A tyrosine on one strand of the DUF4828 domain-containing protein from Enterococcus lay at the middle of the site addressed by this nanobody (VHH), among hydrophobic and charged neighbors. All complex structures were predicted, and every effect on binding was computed rather than measured.

Target sequence: MRKKIIYVLFAFIATLAGNKVLQHKKKEATNRQLANYFGTWFFTDDMQKKHTLTITNAYDFSLDQQSLETMLVEATPEKLIVRDQYGFYLIVSSKEMTFYDESADTTYLLYK

Starting nanobody: QVQLVESGGGLVQVGGSLRLSCVVSGSSLSGSLMGWYRQAPGKRREMVADIFANGSPEYAGSVKGRFTISRDNAKKTSYLQMNNVKPEDTGVYYCRLLDFISYWGQGTQVTVSS

Predicted complex (target, then binder):
């Protein structure tokens, strides 16, 4: 009787632990992909001037070392969306490595 | 090709109501952020309302309680219900669809008269 109860509890616990490990692995993979946004990026504008975009691990944006007042809207492995203080959006695409500035209606190529 | 067409603009008396519509073609609304912006003569374009993919709305302080944004993903349409309009609400109203870039409509004129 005790062995059967122990096997049932162990199988139940092992099943729960297995599901938790799988969920943890998926969350770690997502967090690693999101961390790819962080750091200092370079881009060149239409006038051939080089600029920097810095994204912190708190999703704070700085353009040419000047902090922007932004609010995080979306952070997924595919894109990062923030809204500036004027209600316009800034979008970083991870797949294309681009930075879209809605107020300028311009997309820039990001590089490191 | 993504296109946005606004309609429903026109002349409205102070305290009146007007309903704007924005029909989207060439894209699904799934996962998108839709919004309404306005530009008065001599002023910069400003946000009026946003509606997220989950249906949650957000409003500029100047229109909160008077305007209501909504969306119908099946009809690929966003709506702006404008109630108790004021002279300050006069301007060109633009629909915006946000995905990886922003798509803008041509704008529809709203004129509030006394």
């Amino acid at each position: 009787m005790r062995k059967k109860i122990i096997y049932v509890l162990f199988a139940f616990i092992a099943t729960l632990a297995g599901n938790k490990v799988l969920q943890h692995k998926k969350k770690e993979a997502t967090n690693r992909q999101l961390a790819n946004y962080f750091g200092t990026w370079f881009f060149t504008d239409d006038m051939q001037k080089k600029h920097t975009l810095t994204i912190t691990n708190a999703y704070d944006f700085s353009l040419d070392q000047q902090s922007l007042e932004t609010m995080l809207v979306e952070a997924t492995p595919e894109k990062l969306i923030v809204r500036d203080q004027y209600g316009f959006y800034l979008i970083v695409s991870s797949k294309e490595m681009t930075f879209y500035d809605e107020s300028a209606d311009t997309t820039y190529l990001l590089y490191k | 090709q993504v296109q946005l067409v606004e309609s429903g603009g026109g002349l409205v008396q102070v305290g009146g109501s007007l309903r704007l519509s924005c029909v989207v073609s060439g894209s699904s609304l799934s996962g998108s952020l839709m919004g309404w912006y306005r530009q008065a003569p001599g002023k910069r374009r400003e946000m009026v309302a946003d509606i997220f993919a989950n249906g949650s709305p957000e409003y500029a302080g100047s229109v909160k309680g008077r305007f209501t944004i909504s969306r119908d993903n099946a009809k690929k349409t966003s709506y702006l219900q404008m109630n108790n309009v004021k002279p300050e609400d006069t301007g060109v109203y633009y629909c915006r669809l946000l995905d990886f870039i922003s798509y803008w409509g041509q704008g529809t004129q709203v004129t509030v008269s006394s």

Numbering ran sequentially along each chain, not by an antibody scheme. Mutations were in the binder, and each round was compared with the parent, the best design up to that point.

Round 1 introduced L33H in CDR1, where leucine touched target Y89, and S102I in CDR3, where serine hydrogen-bonded to target Y100 and E102. On this prediction, the pair would weaken binding. No reliable pose emerged; a polar ring at 33 or extra bulk at 102 may have fitted poorly.

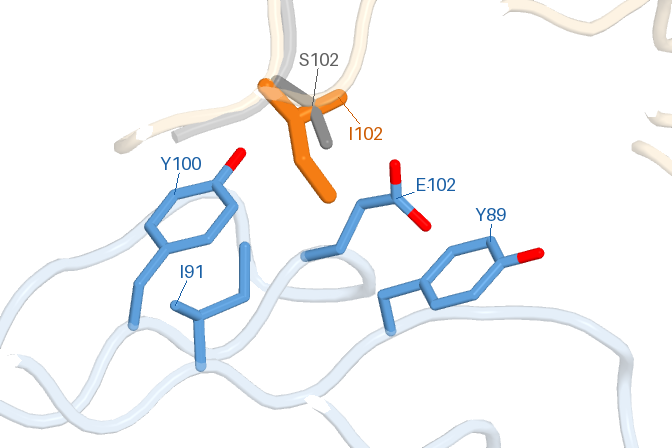
S102I overlaid on the parent's pose near target Y89, I91, Y100 and E102, with the old side chain gray, the new one orange and the target blue. These views use one predicted model apiece and draw its polar contacts as dashes; only those that persist from model to model count as bonds in the text.

Round 2 combined F52Q in CDR2 with L98I, D99P and S102H in CDR3. The old residues contacted, respectively, target V73, Y89 and I91, K79, and Y100 and E102. Computationally, the variant bound less favorably than the parent. Its placement was uncertain, and no single cause could be separated.

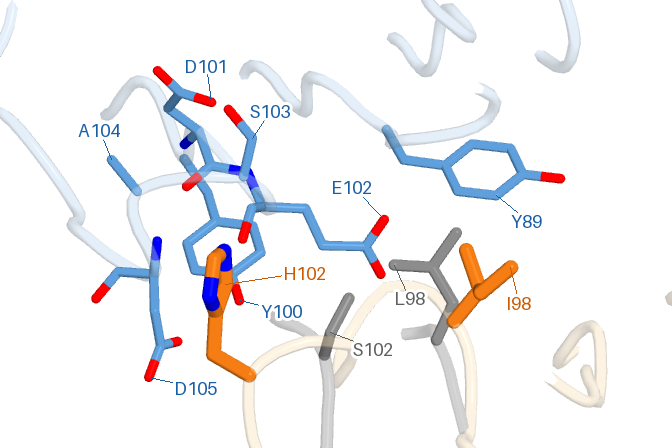
S102H and L98I overlaid on the parent's pose near target Y89, Y100 and E102.

Round 3 made D50E and F52E in CDR2. Aspartate had formed a salt bridge with target R83 and a hydrogen bond with Y89, while phenylalanine lay against V73. Binding was expected to decrease. No dependable pose resulted, perhaps because a charge suited the valine surface poorly.

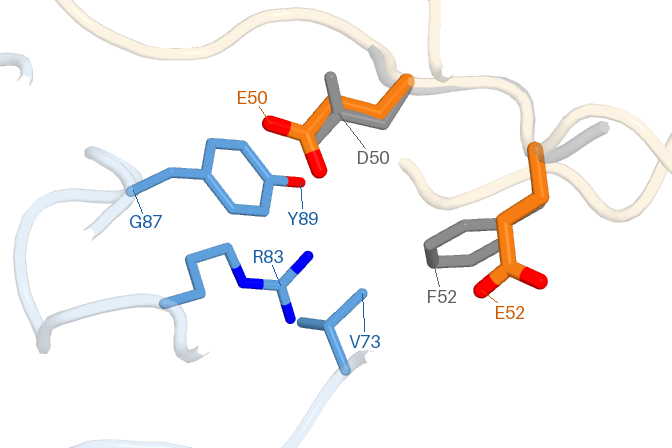
D50E and F52E overlaid on the parent's pose near target V73, R83 and Y89.

Round 4 tested R96P and L98V in CDR3. Both old residues touched target Y89; arginine also paired with E102, and leucine reached I91. The mutations were predicted to weaken binding. The pose was unresolved, but proline could not have supplied the salt bridge.

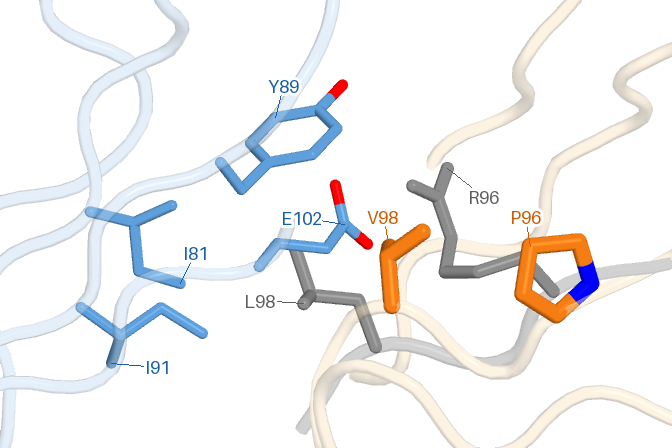
L98V and R96P overlaid on the parent's pose near target Y89, I91 and E102.

Round 5 brought L33I, beside target Y89, and F100W in CDR3, where phenylalanine rested against target K79 and S93. Computationally, this binder bound far more favorably and became the parent. I33 kept the tyrosine contact, W100 additionally reached target I91, and the backbone of binder D99 gained a hydrogen bond to K79. The larger indole plausibly covered more of the sheet, although either mutation could have contributed.

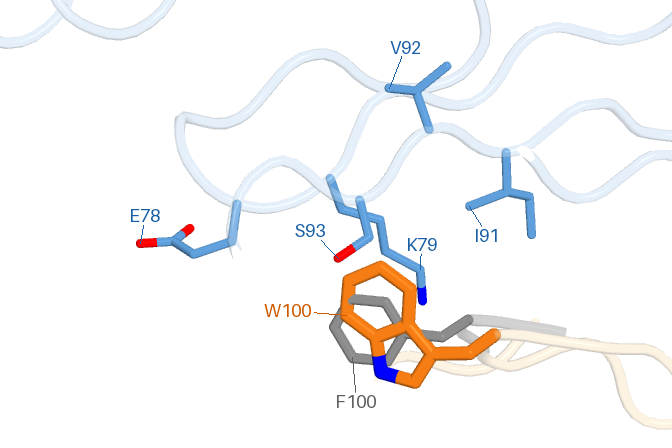
F100W with target K79, I91 and S93.

Round 6 paired I33L, at the contact with target Y89, with E58I in CDR2, where glutamate formed a salt bridge with target R83. Binding was expected to fall. L33 still met Y89, but I58 only grazed R83 and binder D99 lost its backbone hydrogen bond. Either loss might have mattered.

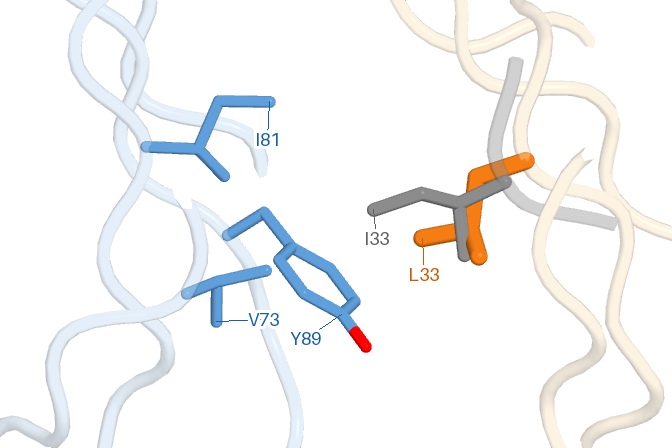
I33L with target V73, I81 and Y89.

Round 7 made R96K and L98V, changing the arginine that contacted target E102 and Y89 and the leucine against Y89 and I91. On this prediction, binding would be stronger, and both were carried forward. K96 kept both partners, whereas V98 lost I91 and binder framework Y37 lost target F88. The contacts did not explain the gain, but they pointed to proline as the likelier problem in round 4.

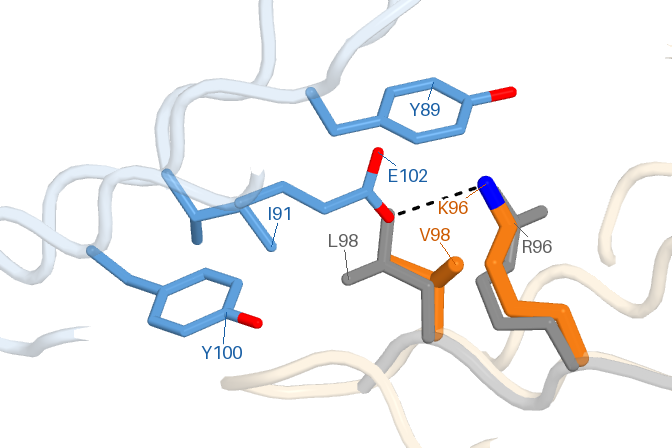
L98V and R96K with target Y89, I91, Y100 and E102.

Round 8 introduced F52Y, beside target V73, and D99H, where aspartate held target K79 by a salt bridge and a backbone hydrogen bond. Computationally, the variant bound far less favorably. It could not be placed reliably; removing the negative charge next to the lysine was one possible cause.

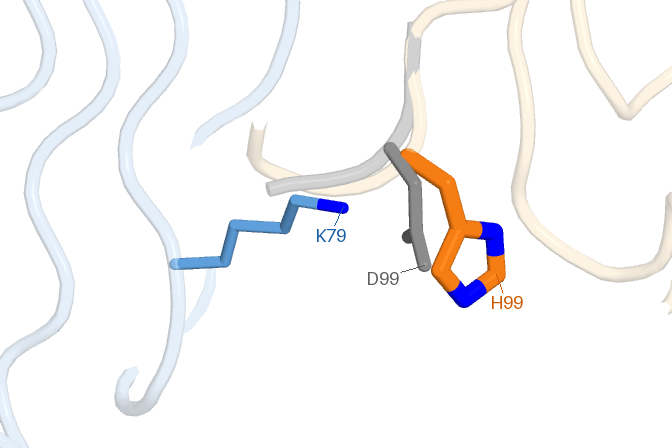
D99H overlaid on the parent's pose near target K79.

Round 9 combined D50G, at the link to target R83 and Y89, with I101L in CDR3, where isoleucine lay against target Y100. Binding was expected to drop sharply. No trustworthy pose was obtained, and glycine could have made neither of the aspartate's polar contacts.

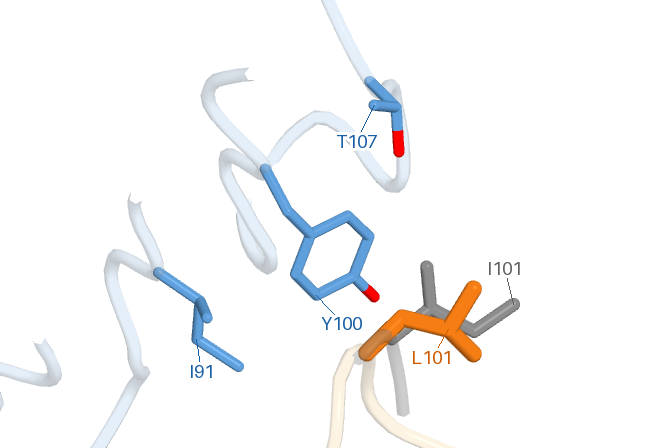
I101L with target I91, Y100 and T107.

Round 10 tested E58I, at the salt bridge to target R83, with S102A, where serine hydrogen-bonded to target Y100 and E102. The pair was predicted to strengthen binding and was retained. A102 kept the backbone bond to Y100 and still touched E102, while I58 leaned against R83. Binder F52 gained target M71 and Y89, and D99 lost its salt bridge. Added packing may have outweighed the lost polar contacts, which made I33L the likelier liability in round 6.

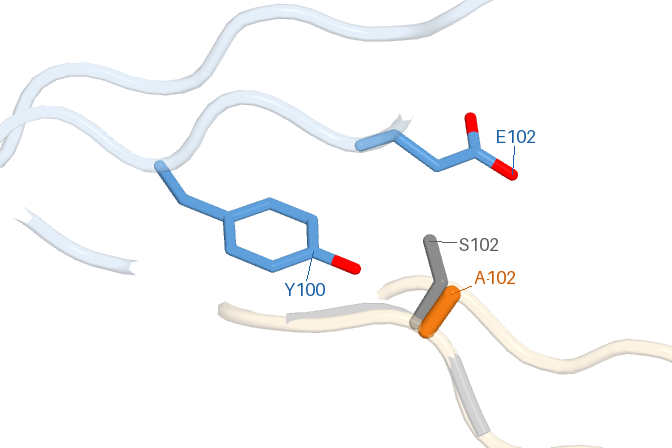
S102A with target Y100 and E102.

Round 11 made S28D in CDR1, F52Y, A53T in CDR2, and I101V. Serine and alanine had no steady partners, phenylalanine touched target M71, V73 and Y89, and isoleucine touched Y100. Computationally, this variant bound more favorably and became the parent. Y52 lost M71 but added a hydrogen bond to R83, from which I58 eased away. V101 kept Y100, T53 brushed target E74, and D28 found no steady partner. The new hydrogen bond may have helped, casting suspicion on D99H in round 8.

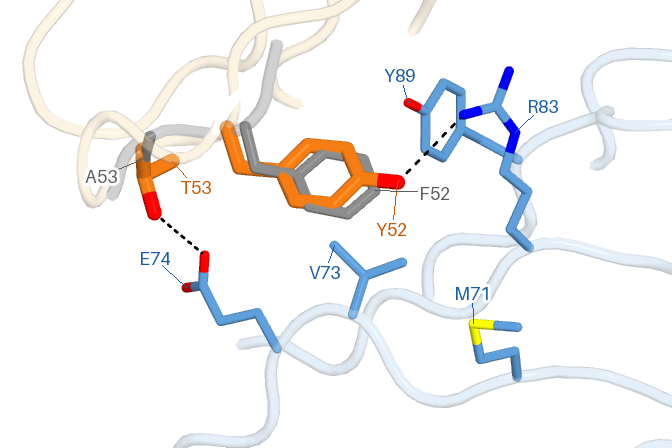
F52Y and A53T with target M71, V73, E74, R83 and Y89.

Round 12 introduced D50S, at the link to target R83 and Y89, and V101F, against target Y100. Binding was expected to decrease greatly. The pose was uncertain; serine lacked the charge for R83, and phenylalanine may have crowded Y100.

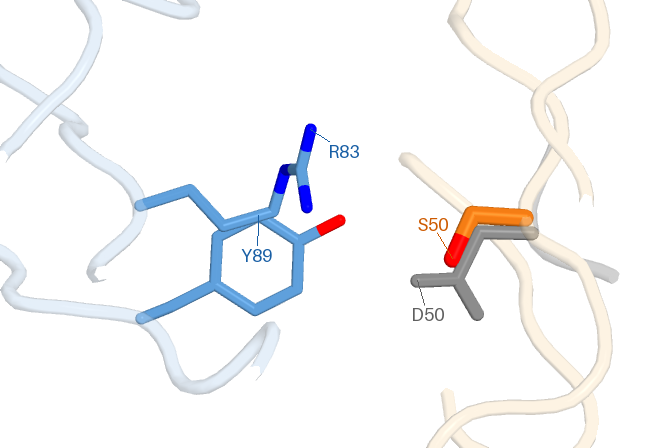
D50S with target R83 and Y89.

Round 13 combined I33L, Y52R, T53P and D99L. The old residues met, respectively, target I81 and Y89; V73, Y89 and R83; E74, faintly; and K79. On this prediction, binding would be much weaker. L33 exchanged I81 for V73, R52 only skimmed L72 and V73, and binder W100 lost I91. P53 and L99 kept their predecessors' contacts. Losing the ring at 52 and placing a positive charge near R83 probably contributed.

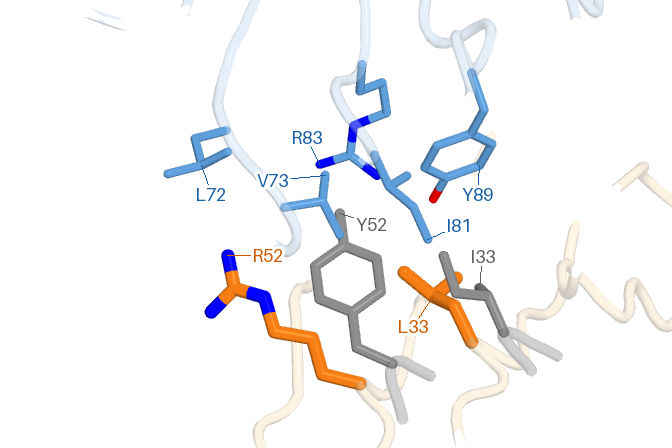
I33L and Y52R with target V73, I81, R83 and Y89.

Round 14 made K96R, at the salt bridge to target E102, and W100Y, where tryptophan covered target K79, I91 and S93. Computationally, the variant bound far less favorably. R96 kept the bridge and touched Y89, but the new tyrosine missed I91 and binder Y52 lost Y89. As with phenylalanine, the single ring at 100 seemed too small, though K96R may have shared responsibility.

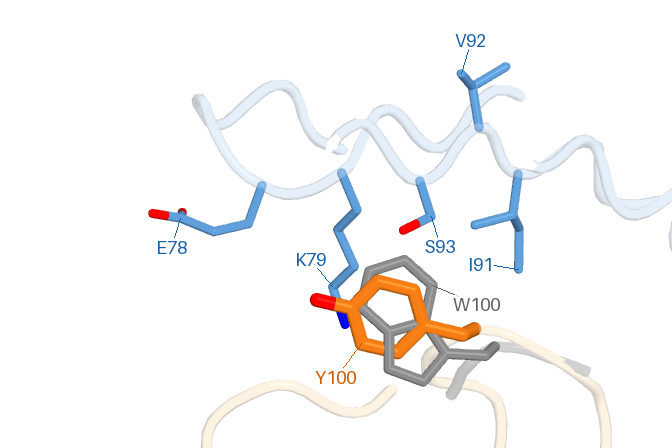
W100Y with target K79, I91 and S93.

Round 15 changed CDR2 with D50E, Y52R, T53F and I58F. Aspartate and tyrosine both engaged target R83 and Y89, tyrosine also touched V73, and the other two lightly met E74 and R83. Binding was expected to decline. E50 preserved both polar contacts and R52 hydrogen-bonded to the V73 backbone, but neither phenylalanine found a steady partner. Losing the tyrosine's contacts with R83 and Y89 was a plausible cause.

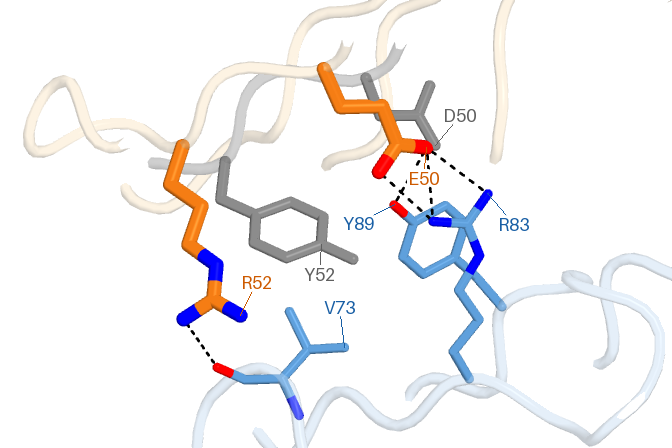
Y52R and D50E with target V73, R83 and Y89.

Round 16 paired T53L, where threonine grazed target E74, with K96T, where lysine bridged to target E102. The mutations were predicted to weaken binding greatly. L53 had no steady contact and T96 only brushed Y89. Binder framework Y37 and R44 gained target Y89 and Y86, respectively, while I33 lost Y89, D50 its hydrogen bond to it, and Y52 lost V73. The binder may have shifted without its charged anchor.

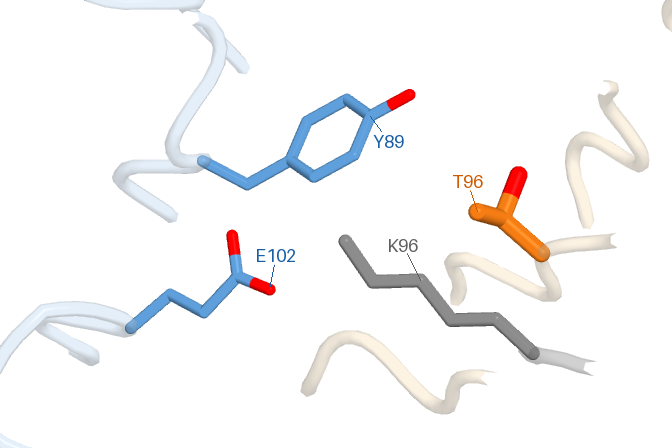
K96T with target Y89 and E102.

The best design came from round 11, carrying S28D, L33I, F52Y, A53T, E58I, R96K, L98V, F100W, I101V and S102A. Its modelled interface was confident, and it was predicted to bind far better than the starting nanobody.

Final sequence: QVQLVESGGGLVQVGGSLRLSCVVSGSDLSGSIMGWYRQAPGKRREMVADIYTNGSPIYAGSVKGRFTISRDNAKKTSYLQMNNVKPEDTGVYYCKLVDWVAYWGQGTQVTVSS

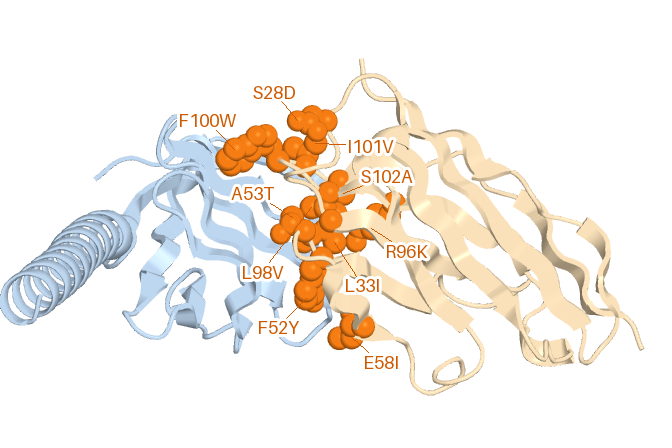
The final complex, with the target pale blue, the binder pale orange and the mutated side chains as orange spheres.

Because mutations always came in groups, individual preferences remained inferences. The predictions favored surrounding target Y89 with binder I33, Y52 and V98, flanked by two salt bridges: binder D50 to target R83, and K96 to E102. They also favored tryptophan at 100 across target K79, I91 and S93, backbone hydrogen bonds from binder G31 and D99 to K79, and compact V101 and A102 against target Y100. They disfavored removing the charge at 50 or 96, replacing D99, nonaromatic residues at 52, smaller rings at 100, and added bulk at 101 or 102.